# Interface changes in an antibody Fv designed against a bacterial stress-response A/B barrel domain-containing protein

Target sequence (residues cited without a prefix): MVRHVVMWRLKEDAGGKGRKEYAAMLAGELEGLGGLIPGILSIQAGVDHGCPGEGFDLVLVSDFPDWDALEAYQLHPEHERVRALVAGAAASRAVVDYQIS

Starting Fv (heavy chain H:, light chain L:, each numbered sequentially): VH: QVQLVQSGAEVKKPGSSVKVSCKASGGTLEKYVVGWVRQAPGQGLEWVGSVIALLDLTNYARKFQGRVTITADKSSNIAYMELTSLRFEDTAVYYCARTTAGDDKTRPGGSGVVYVVWGQGTTVTVSS VL: QSALTQPPSASGSPGQSVTISCTGTYNDDDDENDISWYQQHAGKVPKLMIFEDSRRPSGVPDRFSGSKSGNTASLTVSGLQAEDEADYYCSSFIYENQAVVFGGGTKLTVL

Folding the sequences together gives this model.
Amino acid sequence: MVRHVVMWRLKEDAGGKGRKEYAAMLAGELEGLGGLIPGILSIQAGVDHGCPGEGFDLVLVSDFPDWDALEAYQLHPEHERVRALVAGAAASRAVVDYQIS
Amino acid sequence: QVQLVQSGAEVKKPGSSVKVSCKASGGTLEKYVVGWVRQAPGQGLEWVGSVIALLDLTNYARKFQGRVTITADKSSNIAYMELTSLRFEDTAVYYCARTTAGDDKTRPGGSGVVYVVWGQGTTVTVSS
Amino acid sequence: QSALTQPPSASGSPGQSVTISCTGTYNDDDDENDISWYQQHAGKVPKLMIFEDSRRPSGVPDRFSGSKSGNTASLTVSGLQAEDEADYYCSSFIYENQAVVFGGGTKLTVL
């Protein structure tokens, strides 16, 4: 079983919406991939609870049966759509992929 | 299959403004990144900015900050780029472009914004 | 602001291979910035040929290949054909300011 963890620091000055609000909208799009892409064992996105600081704003935690399933997920057109949305709103990104059990 | 159709050519005087439209058909704009790229005669491609309609989020190239406004109307499926205080060097073809075609099974994972679907371009001529 | 540097021109004869370089000069420590390549024929709209450094969209012939090493990306066109004569632009997305940048373009001539 493979776990895919991604964290983003989002753009502070987003125009019409506050950073927490569009982080929540992005979290919804990320979690929605569970209904659009086959082969995901679990998927959860979270908006940072803490006060404004130097941390990240948005996290994705997802589990896959194996490395091939993670790769198929990453190649899926719906994943590409959401990835581009997050990239357009993110100042930085960090990724850790690892095997669990 | 999504297509982007832009408004027609414009001739403008220096100091005026132009607003170019970009309408999607066969698809939507709301949940995609829509960018604007220009090309002056005989010159290369130059990124102007982008909008994510879902998030009401815009990004502008530093060069255009303060002169450009990019918007999107989710209900009409139209994006707009308005450029103010026009100069002779703003004479260019202005393209809108959108991320992902949505039907490409070989579409990759990765980082960043890549423009897949392009509008036909709108020629803006700034002339006295 | 980041910059991508391309040679202004390149040429080759039919059947040969030509490589176009794209060198980054941005002040970003992240060497994982993806490079894409666009083809533009005279009077036409740009077309995506390569993304994520080396991947091809559906419908792009496999004689177009991309690679990246360090801060230099390369587009290689093998088996040159007359229709490959066009302008080629590299592009990258810069996370620091959520911006897309283009190289200056390379005019490829098929001799």

All structures and binding changes are computed, not measured, and reflect how a prediction model rates each variant's interface.

## CDR-H2 and CDR-L3

Step 1 applies H:L55Q and L:Y95M to the starting Fv, the initial template, and the predicted effect is strongly negative. In the template, H:L55 rests against target helix residues Y22, M25 and L26, and L:Y95 against A87 and A90. The variant cannot be placed reliably, perhaps because polar glutamine suits that hydrophobic helix face poorly.

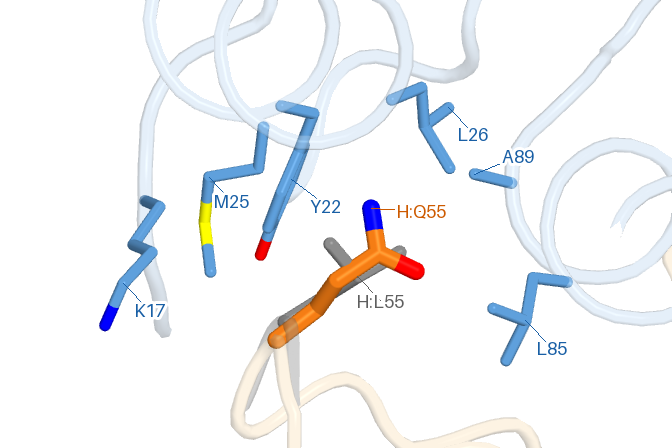
H:L55Q near Y22, M25 and L26, with the old side chain gray, the new one orange and target residues blue. In every panel, a dashed line is a polar contact in that particular model; some don't hold up in repeat predictions, and the text doesn't count them.

Step 2 pairs H:I52L with H:L54Y, with a strongly negative predicted effect. H:I52 normally contacts L85 and G88, and H:L54 contacts M25 and E29. No dependable binding mode emerges, suggesting that altered branching or added bulk disturbs the fit.

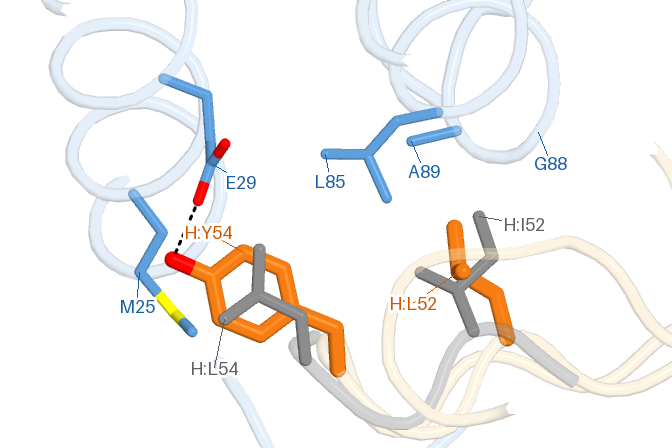
H:I52L and H:L54Y with M25, E29, L85 and G88.

For H:L54I and H:N59H, in step 3, the predicted effect is negative. The isoleucine only grazes M25, E29 and L85, while histidine lacks the asparagine's hydrogen bonds to K11 and the G88 backbone. Neighbouring contacts with K11, A14 and K17 also disappear, as though CDR-H2 loosens, although L:E96 gains a backbone hydrogen bond to K11.

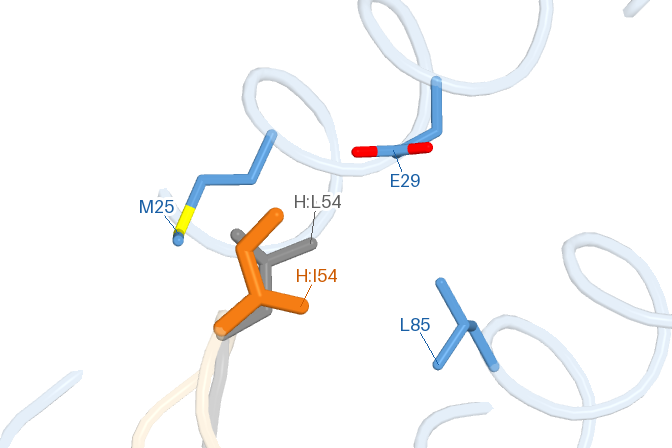
H:L54I beside M25, E29 and L85.

Step 4 introduces H:I52F and L:Y95R, and the prediction is strongly negative. The complex is too uncertain to interpret. Phenylalanine may crowd L85 and G88, or charged arginine may be ill suited to the small nonpolar A87 and A90.

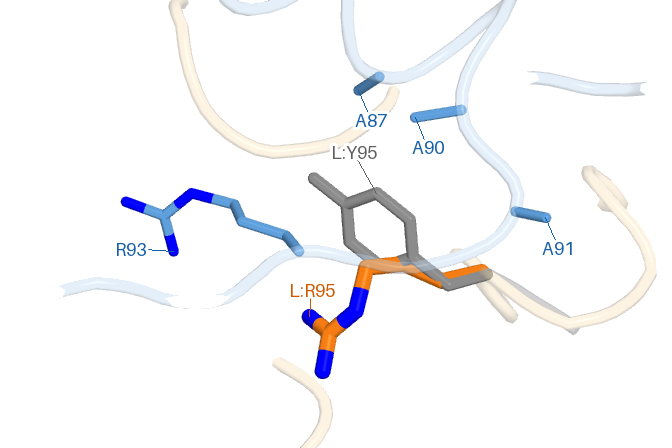
L:Y95R laid onto the template's pose, with A87, A90 and R93.

H:L55Y, H:G112S and L:Y95F have a strongly negative predicted effect in step 5. No trustworthy pose remains. Tyrosine adds bulk where leucine meets Y22, M25 and L26, serine replaces a glycine that skims A87, and the ring beside A90 loses its hydroxyl; any of these could contribute.

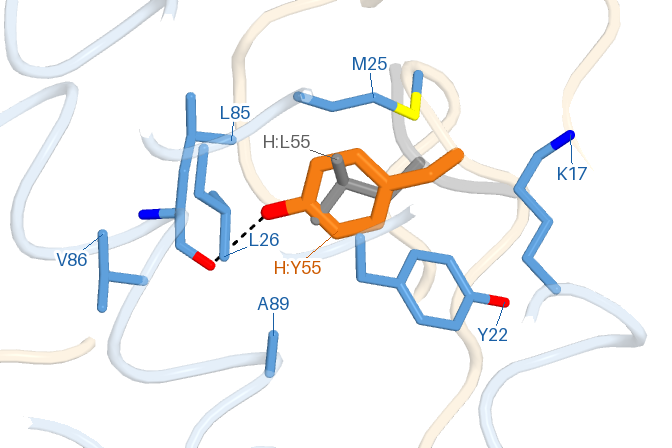
H:L55Y among Y22, M25, L26 and L85.

Step 6 combines H:L55Y with H:D56Y, and the predicted effect is negative. Placement is again uncertain. Besides enlarging the side chain facing the hydrophobic helix, the pair removes the carboxylate that forms a salt bridge with K17.

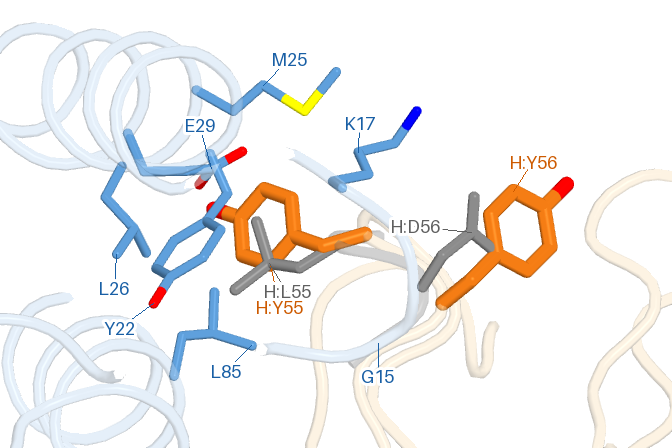
H:L55Y and H:D56Y with K17, Y22, M25 and L26.

## CDR-H3 and the neighbouring heavy-chain loops

In step 7, H:L57A, H:K105E and H:G112R give a negative predicted effect. The alanine contacts Y22 instead of A14 and A89, and the glutamate loses a glancing contact with L75. The arginine lies near R83, where repulsion is plausible. Elsewhere, H:A101 gains contact with R81, but H:L54 leaves M25 and H:T99 leaves A84.

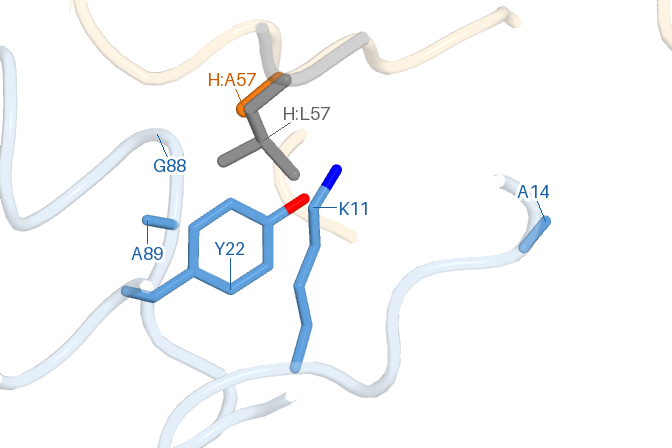
H:L57A near A14, Y22 and A89.

The predicted effect of step 8, comprising H:N59D, H:G110E and H:S111K, is negative. Aspartate forms a salt bridge with K11, but the hydrogen bond to G88 is lost, as are the backbone bonds from H:T58 to K11 and H:S111 to R83. The new charge pair apparently does not compensate.

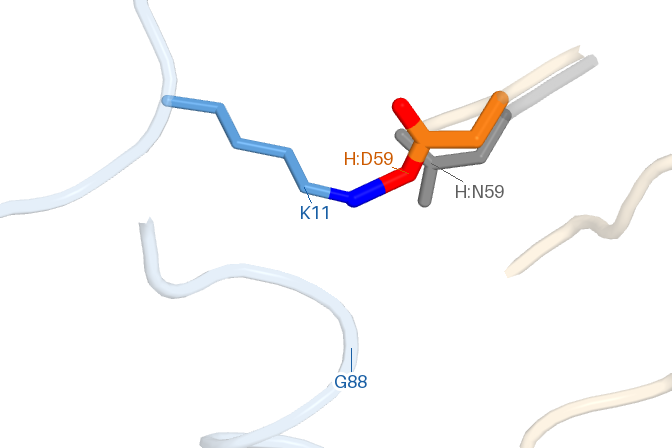
H:N59D with K11 and G88.

Step 9 makes the changes H:L57H, H:G109T and H:G112H; the predicted effect is negative. H:H57 trades A14 for D13 and Y22, H:T109 lies against E80, and H:H112 merely brushes A87. Losses elsewhere may outweigh these gains: H:K31 packing with E29, H:V33 packing with L85, and the H:T58 bond to K11.

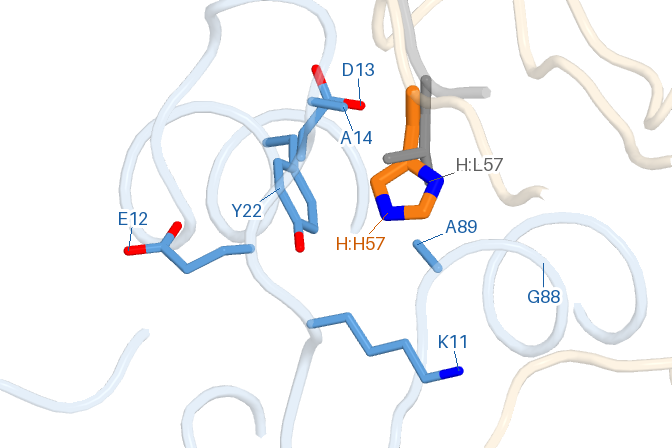
H:L57H beside D13, A14, Y22 and A89.

With H:Y32R and H:T99I, in step 10, the predicted effect is neutral, and the template is kept. Arginine preserves the packing against R81 but brings like charges together, while isoleucine reaches R81 as well as A84. Repulsion and extra packing may cancel.

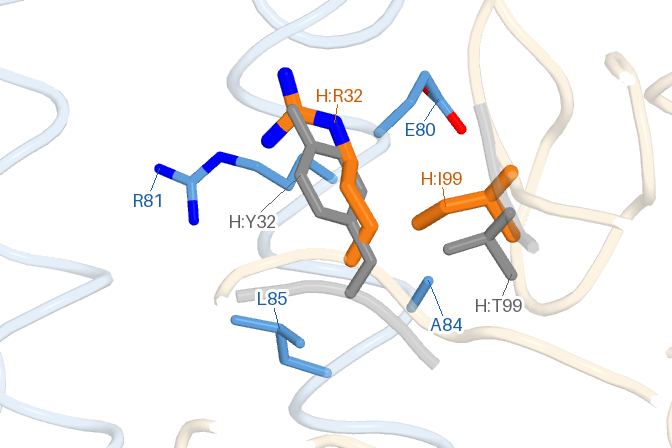
H:Y32R and H:T99I near R81 and A84.

Step 11 tests H:Y32N with H:D104W, giving a strongly negative prediction. The variant has no reliable pose. Asparagine may be too short to cover R81 as tyrosine and arginine do, or tryptophan too large for a site that lightly touches P77.

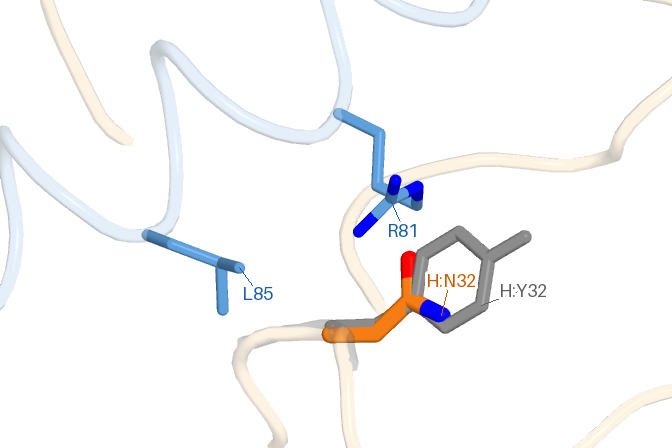
H:Y32N with R81 and L85.

## The CDR3 loops and their surroundings

Step 12 pairs H:L29I with L:E96F; the predicted effect is positive, and the variant becomes the template. Direct contacts do not explain this, since H:29 has no lasting target contact and L:96 only grazes A91, before and after. The benefit may be indirect: L:R55 gains a salt bridge to E80, and L:E52 no longer sits near that like charge.

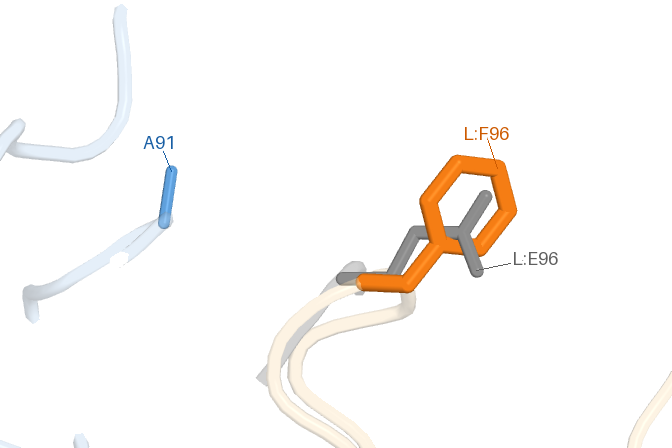
L:E96F beside A91.

H:S111G and H:V113I, in step 13, have a negligible predicted effect and are not retained. Glycine gives up most of the serine's contact with E80, while isoleucine adds A84 to the existing contact with A87, possibly an even exchange.

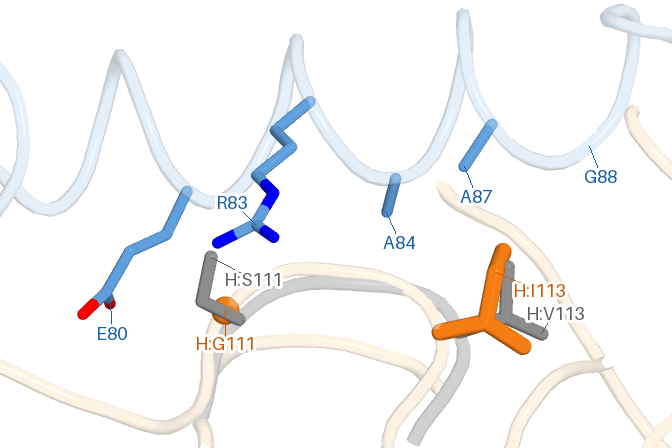
H:S111G and H:V113I with E80, A84 and A87.

For step 14, H:T100G with L:Y95L, the predicted effect is positive, and both changes enter the template. Glycine drops faint contacts with E80 and R81. Leucine keeps A90 but exchanges A87 for strand residues A91 and S92, and L:E32 gains a salt bridge to R93. Closer engagement of this strand may help, although neither change is tested alone.

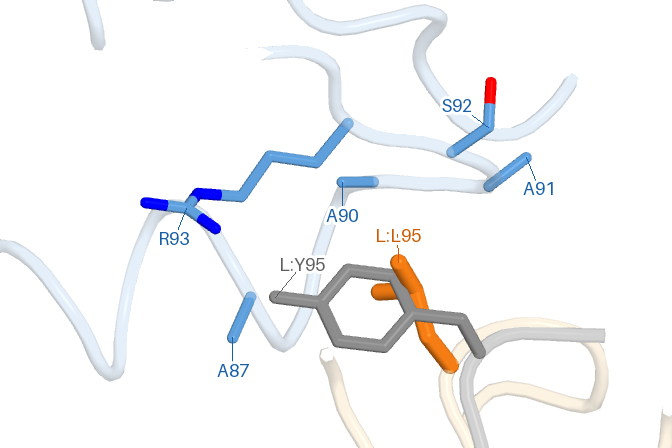
L:Y95L near A87, A90, A91 and S92.

Step 15 introduces H:N59I, L:E32R and L:L95K, with a strongly negative predicted effect. No convincing complex results, and each change has a plausible cost. Isoleucine cannot make the side-chain hydrogen bonds to K11 and G88, arginine reverses the charge paired with R93, and lysine puts a charge where leucine meets A90 to S92.

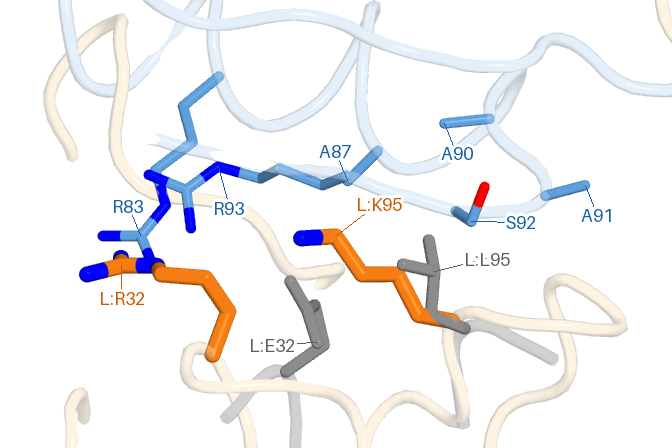
L:L95K and L:E32R laid onto the template's pose, with A90, S92 and R93.

In step 16, the prediction for H:L55K and H:G109K is strongly negative. The pose is unresolved. One lysine would face the hydrophobic Y22, M25 and L26, while the other might disturb the backbone hydrogen bond from H:G109 to E80.

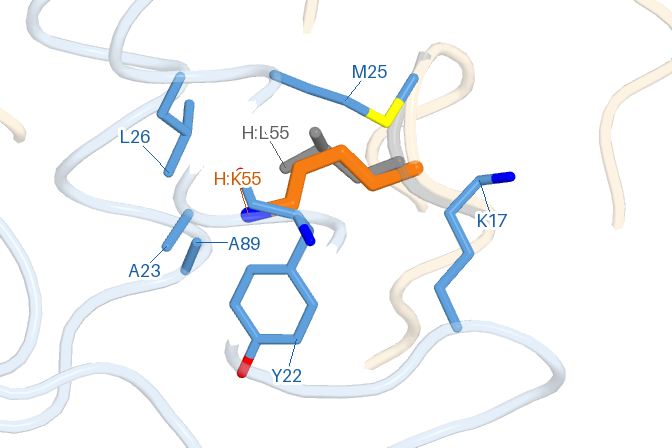
H:L55K laid onto the template's pose, with Y22, M25 and L26.

Step 17 combines H:P108V, H:G109T and H:S111G. The predicted effect is positive, and all three join the template. Each position loses some or all of its contact with E80, which instead bonds to the H:G112 backbone. Moving a glycine and removing a proline may let the loop settle differently, even though L:E52 again approaches E80 and L:Q98 loses packing with A90.

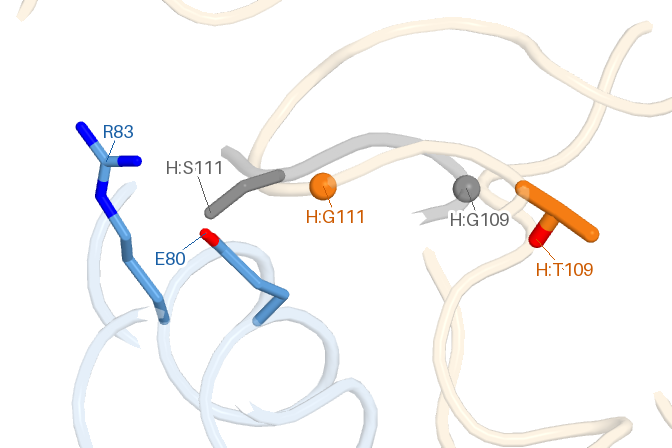
H:G109T and H:S111G near E80 and R83.

Step 18 applies H:T106M and the reversion L:F96E, and the predicted effect is strongly negative. Local contacts offer no explanation: H:106 still lacks a stable contact, and L:96 still skims A91. Elsewhere, H:G112 loses its bond to E80 and L:R55 its packing with L75, while H:T109 replaces H:A101 at P77 and L:Q98 regains packing with A90. Together with step 12, this hints that phenylalanine is preferred at L:96, without isolating it.

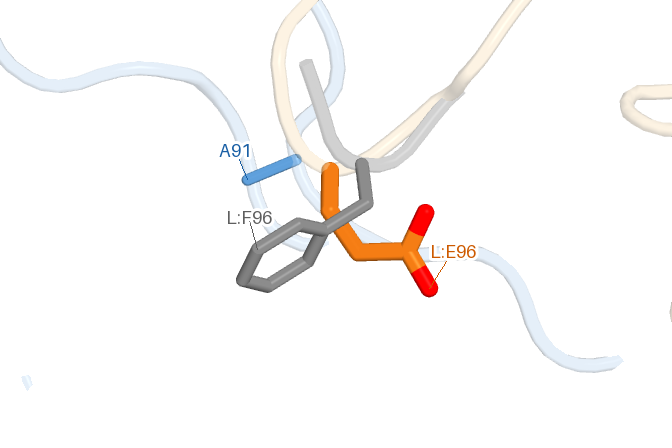
L:F96E beside A91.

## The interface as a whole

The best design comes from step 17, with predicted binding far better than that of the starting Fv. It carries H:L29I, H:T100G, H:P108V, H:G109T, H:S111G, L:Y95L and L:E96F.

Final sequence: VH: QVQLVQSGAEVKKPGSSVKVSCKASGGTIEKYVVGWVRQAPGQGLEWVGSVIALLDLTNYARKFQGRVTITADKSSNIAYMELTSLRFEDTAVYYCARTGAGDDKTRVTGGGVVYVVWGQGTTVTVSS VL: QSALTQPPSASGSPGQSVTISCTGTYNDDDDENDISWYQQHAGKVPKLMIFEDSRRPSGVPDRFSGSKSGNTASLTVSGLQAEDEADYYCSSFILFNQAVVFGGGTKLTVL

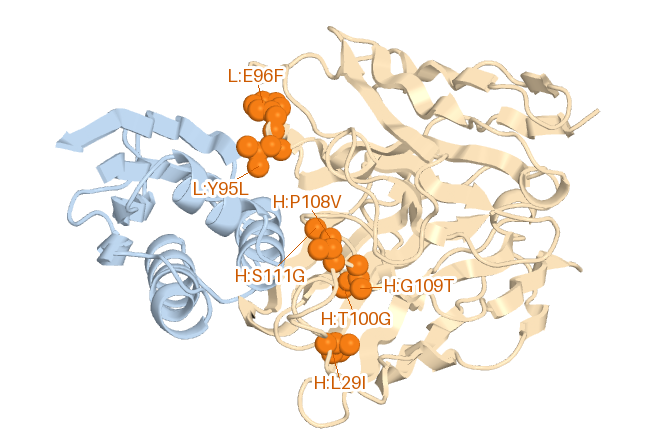
The final complex, with the target pale blue, the binder pale orange and side chains that differ from the start as orange spheres.

The predictions favor aliphatic side chains in CDR-H2: H:L55 against Y22, M25 and L26, H:I52 against L85 and G88, H:L54 against E29, and H:L57 against A14, Y22 and A89. Beside them, H:N59 supplies an amide that bonds to both K11 and G88, supported by the H:T58 backbone.

Charged helix residues are matched by opposite charges, with H:K31 at E29, L:R55 at E80, and L:D34 and L:E52 at R83, while H:Y32 covers R81. In CDR-H3, the favored loop uses small residues, H:A101 and H:G112, to approach E80. In CDR-L3, it is L:F93 that covers A87, with leucine at L:95 reaching A90 and S92 and phenylalanine at L:96.

The predictions argue against polar, charged or aromatic replacements for H:L55, positive charge at L:95, larger residues at H:112, and loss of the hydrogen bonds around K11. Because every step combines changes, these preferences for individual positions remain inferences.